User: What is the target, and where does the binder sit?

Advisor: It is a Paenibacillus protein related to the acyl carriers of peptide maturation systems. The site is a mostly helical hydrophobic patch bordered by charged residues. All structures and binding outcomes here are computed predictions, not measurements.

User: The target sequence is: MDLDQVREEINEIVFDVMGMDKNKLKDENYFYEDLLGEAMQFSPRDLLVLFVHIEERLQIQIPEADILNGCFNSLDRIHSTVCRIIQEKRIKELV

The starting 88-residue minibinder is: QFFNFFEELLKTDDEELLRFLRKMLRFARYAENADDENLEEMAEIVEEFMEVLEIRFKENPDPSEEFREVYKEFQELYEEVKEKAEKQ

Computed backbone of the complex, before any changes:
């Protein structure tokens, strides 16, 4: 799965969990916004469900350090972190 | 969205349910350490997962050792989060 497909799958997961319009997920006005803030209004419960679905559907484990450093602060952070993890996994498989 | 997730959890098989619950424990412990502002809400979330397990125990009165271990881990997390919230 290439990185464009990974990013699209992340958007599918967020749509499935939150019901948020996929066009809004790609909108710069939402992409960098704090997920727990007034614009996005995710709850901690929503983040937990999103975390579980991301790990299950993409078959990855998100490191503790990334969670503690705020990888779930925004859609941008989620995309960056997940794409990095998948890229690192693919590099290991080639070695 | 959270209530729909709980209803789906109650319908999954044991292997899938345990896999999800362990992921939830990992995230909840990391989130507890990262964000003190939501400790009371985190305690409520942990308590709700204990209730899911209690419903499953009523349906299967001889739960596996793995289910009992996960329930105990949620109990320990609940106590830790409540203690931190009280010191706020």
């Amino acid at each position: 799965m290439d990185l464009d497909q990974v990013r699209e799958e992340i958007n599918e997961i967020v749509f499935d969990v939150m019901g948020m319009d996929k066009n809004k997920l790609k909108d710069e006005n939402y992409f960098y916004e704090d997920l727990l803030g007034e614009a996005m209004q995710f709850s901690p419960r929503d983040l937990l469900v999103l975390f579980v679905h991301i790990e299950e559907r993409l078959q990855i484990q998100i490191p503790e350090a990334d969670i503690l450093n705020g990888c779930f602060n925004s859609l941008d952070r989620i995309h960056s972190t997940v794409c990095r993890i998948i890229q690192e996994k693919r590099i290991k498989e080639l070695v | 969205q959270f209530f729909n997730f709980f209803e789906e959890l109650l319908k999954t098989d044991d292997e899938e349910l345990l896999r999800f619950l362990r992921k939830m424990l990992r995230f909840a412990r990391y989130a507890e350490n990262a964000d003190d502002e939501n400790l009371e809400e985190m305690a409520e979330i942990v308590e709700e997962f204990m209730e899911v397990l209690e419903i499953r125990f009523k349906e299967n009165p001889d739960p596996s050792e793995e289910f009992r271990e996960v329930y105990k881990e949620f109990q320990e997390l609940y106590e830790e989060v409540k203690e931190k919230a009280e010191k706020q």

In binder helix 2, K23 lies against target V52 and forms salt bridges with E55 and E56. What does K23E do?

Advisor: It is predicted to diminish binding. No reliable pose emerges, plausibly because the two target glutamates repel the new one.

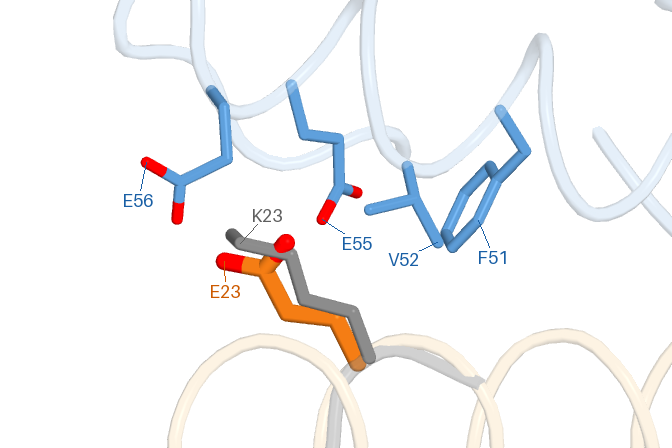
K23E is overlaid on the earlier pose, with the old side chain gray, the new one orange and target V52, E55 and E56 blue. Here and below, any dashes link polar atoms that lie close in one sampled model; the discussion ignores those that don't recur across predictions.

User: And a shorter acid at that spot, K23D?

Advisor: This mutant is also expected to be a weaker binder, its placement uncertain. Shortening the side chain apparently does not escape the repulsion.

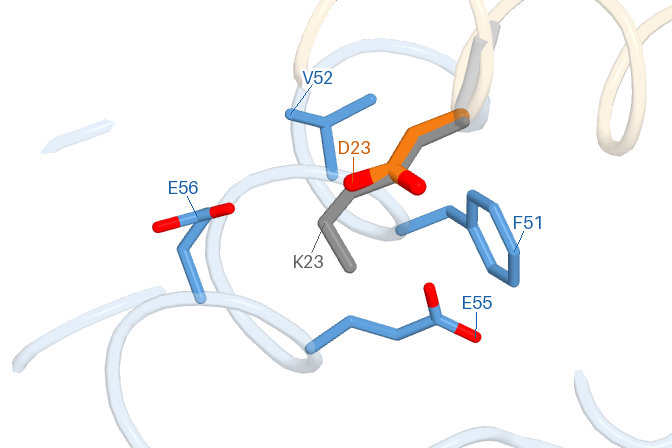
K23D is overlaid on the earlier pose near target E55 and E56.

User: In helix 3, E41 touches target P44 and pairs with R45. What about E41L?

Advisor: Weaker binding is predicted, with no dependable pose. Leucine may be a poor match for this charged edge.

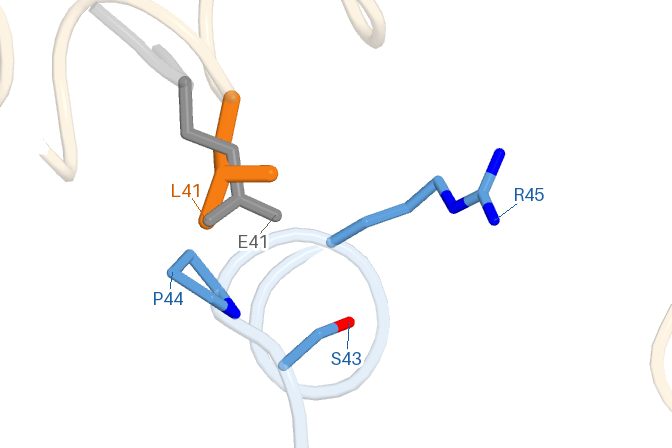
E41L is shown beside target P44 and R45.

User: Y30 in helix 2 hydrogen-bonds to target E64 and rests against I67. What follows from Y30G?

Advisor: It is predicted to boost binding greatly and becomes the baseline. G30 only grazes target E64, I67 and L68, while binder R26 gains contact with E64. Removing the bulky ring may let the helix settle better.

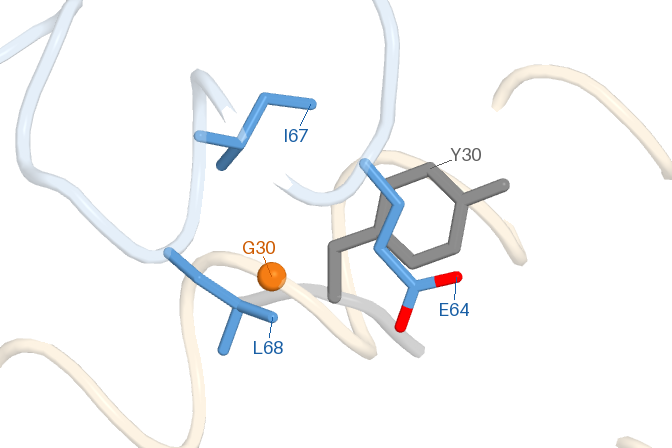
Y30G is shown with target E64, I67 and L68.

User: K23 still bridges to target E55 and E56. How does K23S fare?

Advisor: Predicted binding is essentially unchanged, so the baseline stays. Serine hydrogen-bonds to E55. This suggests that the acidic substitutions suffer more from adding negative charge than from losing lysine.

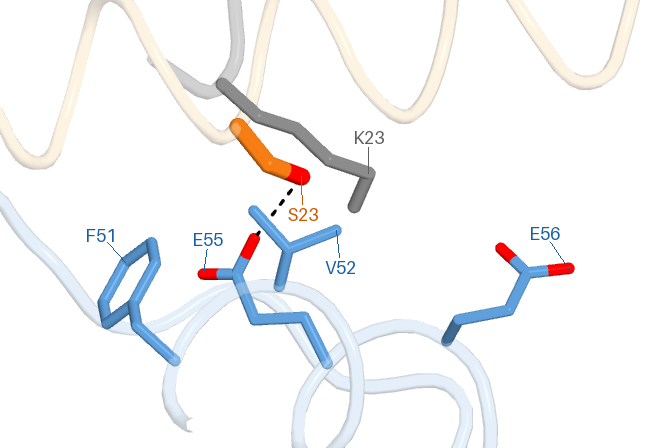
K23S appears beside target E55 and E56.

User: F2 in helix 1 contacts target R45, L48 and V49. What about F2M?

Advisor: The mutant is expected to bind about equally well and is not kept. Methionine touches only R45, so the ring's other contacts seem dispensable.

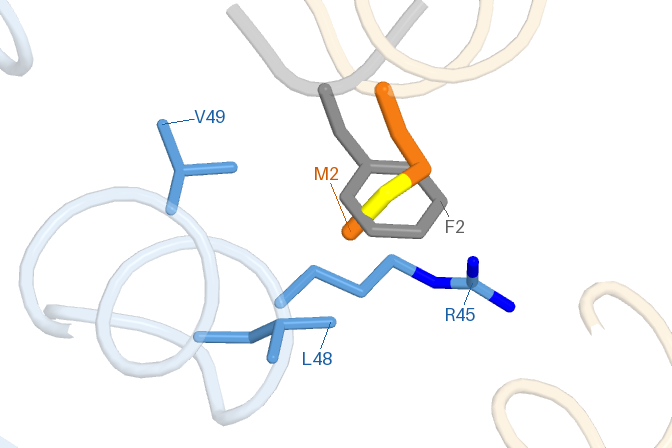
F2M is shown with target R45, L48 and V49.

User: F27 in helix 2 nestles among target L47, L48, F51, I67 and F72. What does F27W do?

Advisor: It is predicted to diminish binding sharply, leaving no trustworthy pose. The hydrophobic pocket probably cannot hold the larger ring.

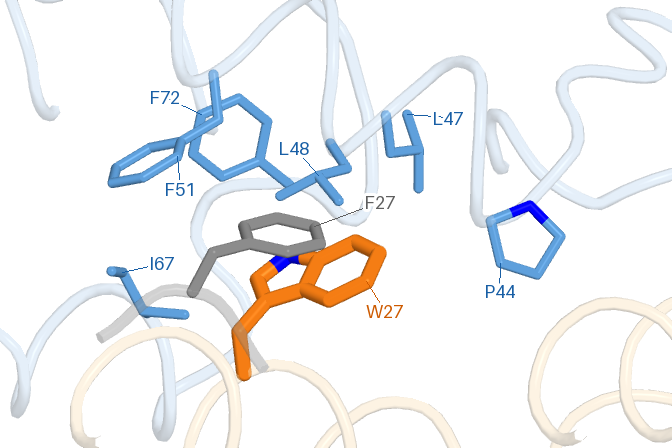
F27W is shown among target L47, L48, F51, I67 and F72.

User: Neighboring R26 pairs with target E55, hydrogen-bonds to the I62 backbone and touches E64. And R26N?

Advisor: A much weaker binder is expected. The pose shifts, with asparagine hydrogen-bonding to target E64 and touching L68. It likely lacks the reach and charge to hold E55 and I62.

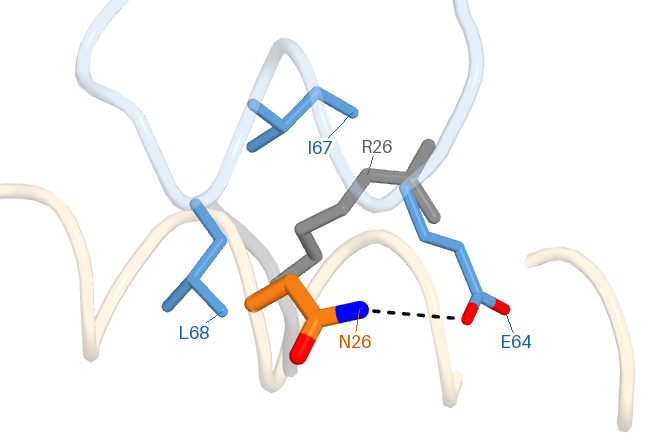
R26N is shown near target E64, I67 and L68, with the old binder overlaid on the new pose.

User: R19 in helix 2 forms a salt bridge with target E56. What happens with R19G?

Advisor: Binding is predicted to diminish. Glycine makes no lasting target contact, and may cost both charge attraction and helix stability.

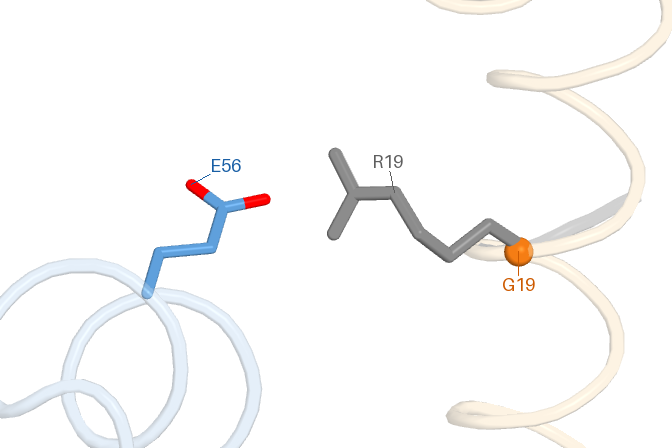
R19G appears beside target E56.

User: How about F2S, replacing the ring against target R45, L48 and V49?

Advisor: Little change in binding is predicted, and F2 stays. Serine has no persistent contact, and binder E41 and E44 lose their bridges to target R45, suggesting that those pairings are not essential.

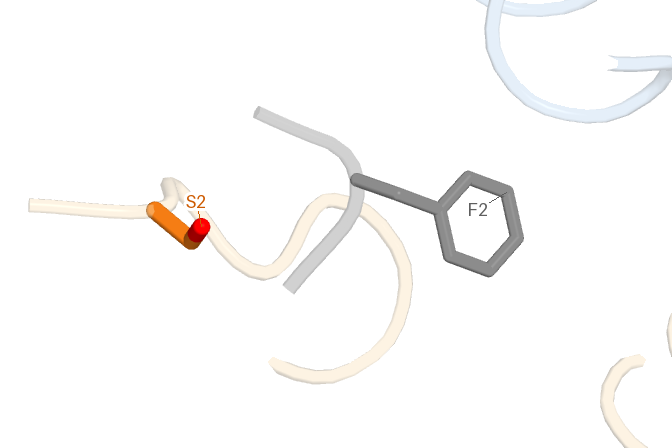
F2S is shown with the old binder overlaid on the new pose and no target residue close enough to draw.

User: F20 in helix 2 leans on target V52 and E56. What does F20R do?

Advisor: This mutant is expected to be a stronger binder, making Y30G/F20R the baseline. R20 takes over the E56 salt bridge from binder K23, which regains contact with target V52. A positive side chain probably suits this acidic rim better than a ring.

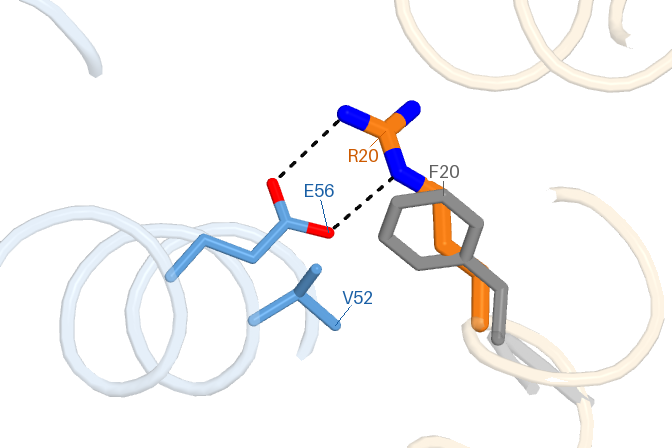
F20R is shown with target V52 and E56.

User: On this baseline, F2 touches target R45 and V49. What does F2S do here?

Advisor: Predicted binding again holds level, and the substitution is not adopted. Serine keeps both contacts and hydrogen-bonds to target D46, while the same two R45 bridges disappear. The position seems tolerant.

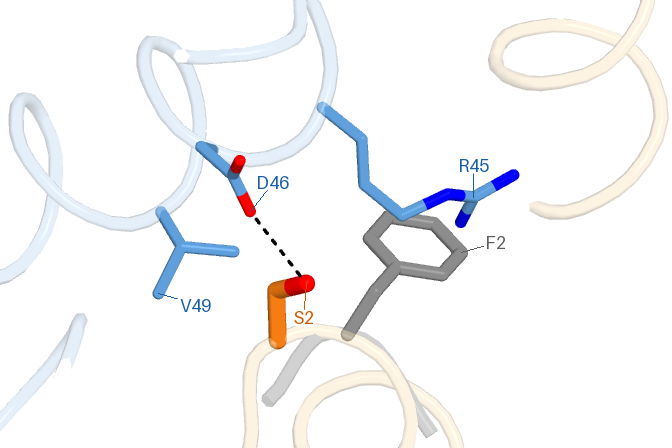
F2S appears with target R45, D46 and V49.

User: N38, in a binder loop, touches target P44. What about N38D?

Advisor: It is predicted to diminish binding. Aspartate still touches P44, while target L68 loses binder N33 and A34 but gains a backbone hydrogen bond with binder G30. These mixed changes offer no clear explanation.

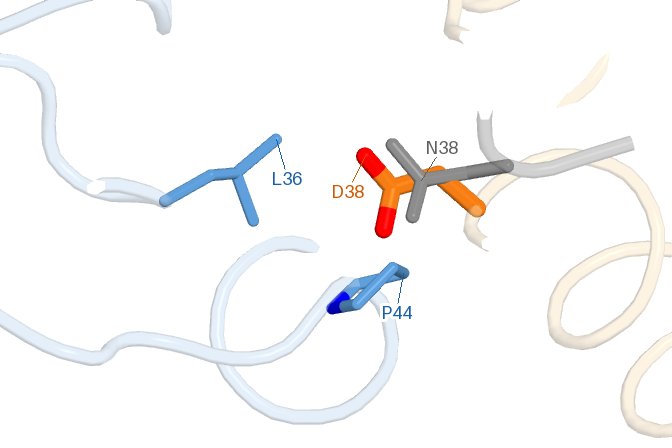
N38D is shown near target L36 and P44.

User: K23 now contacts target V52 and pairs with E55. How does K23D fare in this setting?

Advisor: The expectation is a weaker binder. Aspartate sits close to E55, and binder F5 loses target V49 and H53. Repulsion between like charges is again the likely cause.

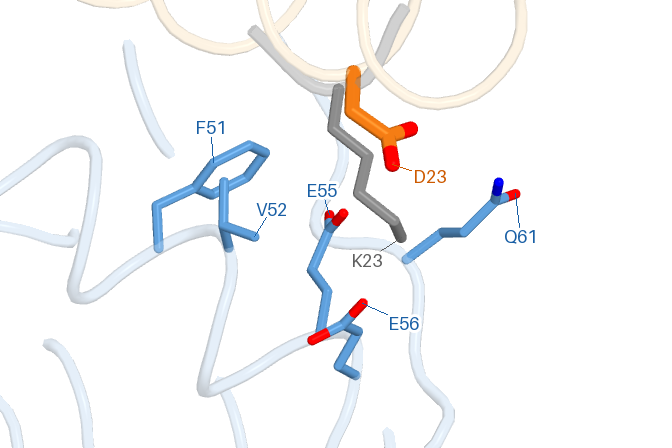
K23D appears with target V52, E55 and E56.

User: F5 in helix 1 covers target V49, V52 and H53. What follows from F5A?

Advisor: Binding is predicted to diminish greatly. Alanine makes no stable contact, and some contacts with target L68 and R45 vanish too. The ring probably anchors helix 1.

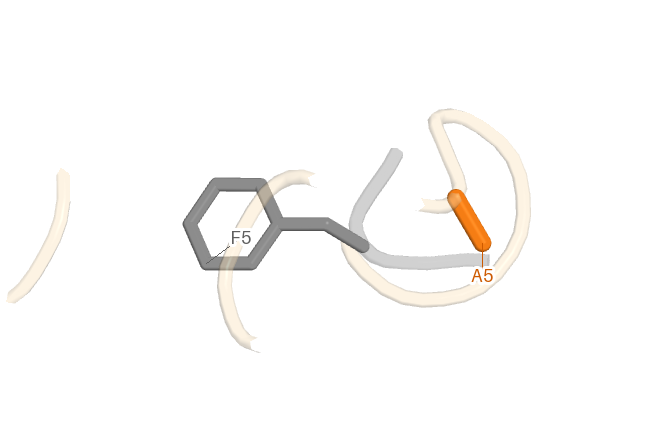
F5A is shown with the old binder overlaid on the new pose and no target residue within drawing range.

User: M24 in helix 2 rests on target L48. And M24A?

Advisor: This is predicted to boost binding substantially and joins the baseline. Alanine still touches L48, which binder F5 now reaches as well. The smaller side chain may allow closer packing.

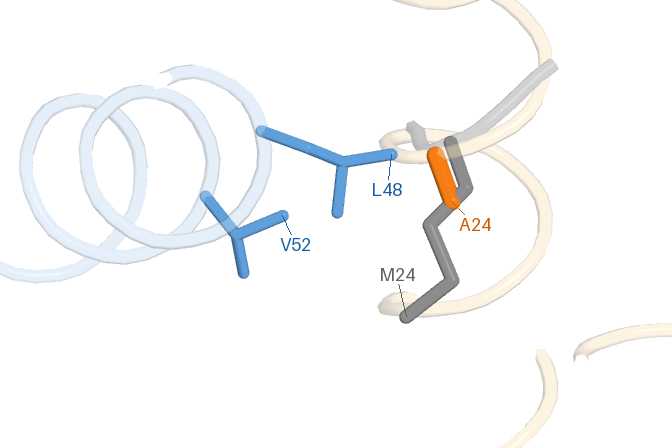
M24A is shown beside target L48 and V52.

User: I45 in helix 3 lies against target P44 and R45. What does I45T do?

Advisor: A far weaker binder is expected. Threonine keeps R45 but loses P44, and losses elsewhere include binder F5's contact with target L48. A smaller, polar side chain probably covers the proline poorly.

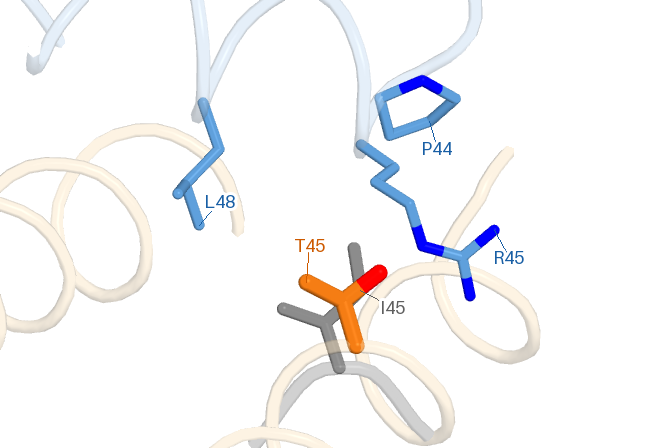
I45T appears with target P44, R45 and L48.

User: Which design comes out best overall?

Advisor: F20R/M24A/Y30G, which has a confidently modelled interface and is expected to be a much stronger binder than the start.

Its sequence is: QFFNFFEELLKTDDEELLRRLRKALRFARGAENADDENLEEMAEIVEEFMEVLEIRFKENPDPSEEFREVYKEFQELYEEVKEKAEKQ

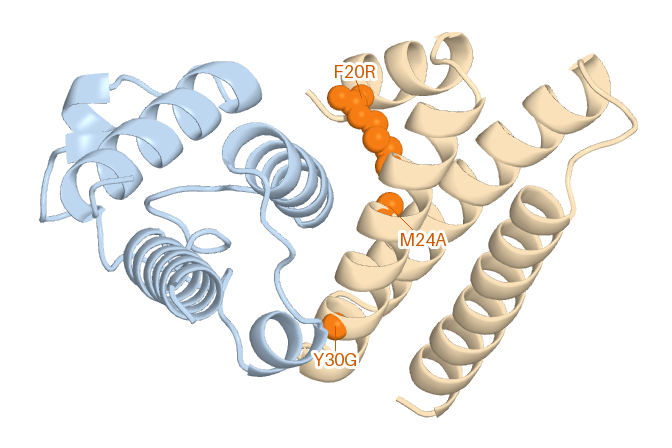
The whole final complex shows the target in pale blue, the binder in pale orange and the substituted side chains as orange spheres.

User: What does this target want from a binder?

Advisor: The predictions favor a hydrophobic core of binder F27 in the pocket around target F51, binder F5 over target V49, V52 and H53, and binder I45 against target P44. Nearby, they favor small residues: alanine at binder position 24 and glycine at 30.

Around that core, they favor complementary charge, with binder arginines at 19, 20 and 26 toward target E55 and E56, and binder E41 near target R45. Binder position 2 tolerates methionine or serine, and 23 accepts lysine or serine. They argue against acids at 23 or 38, tryptophan at 27, leucine at 41, and trading the side chains at 5, 19, 26 or 45 for smaller ones.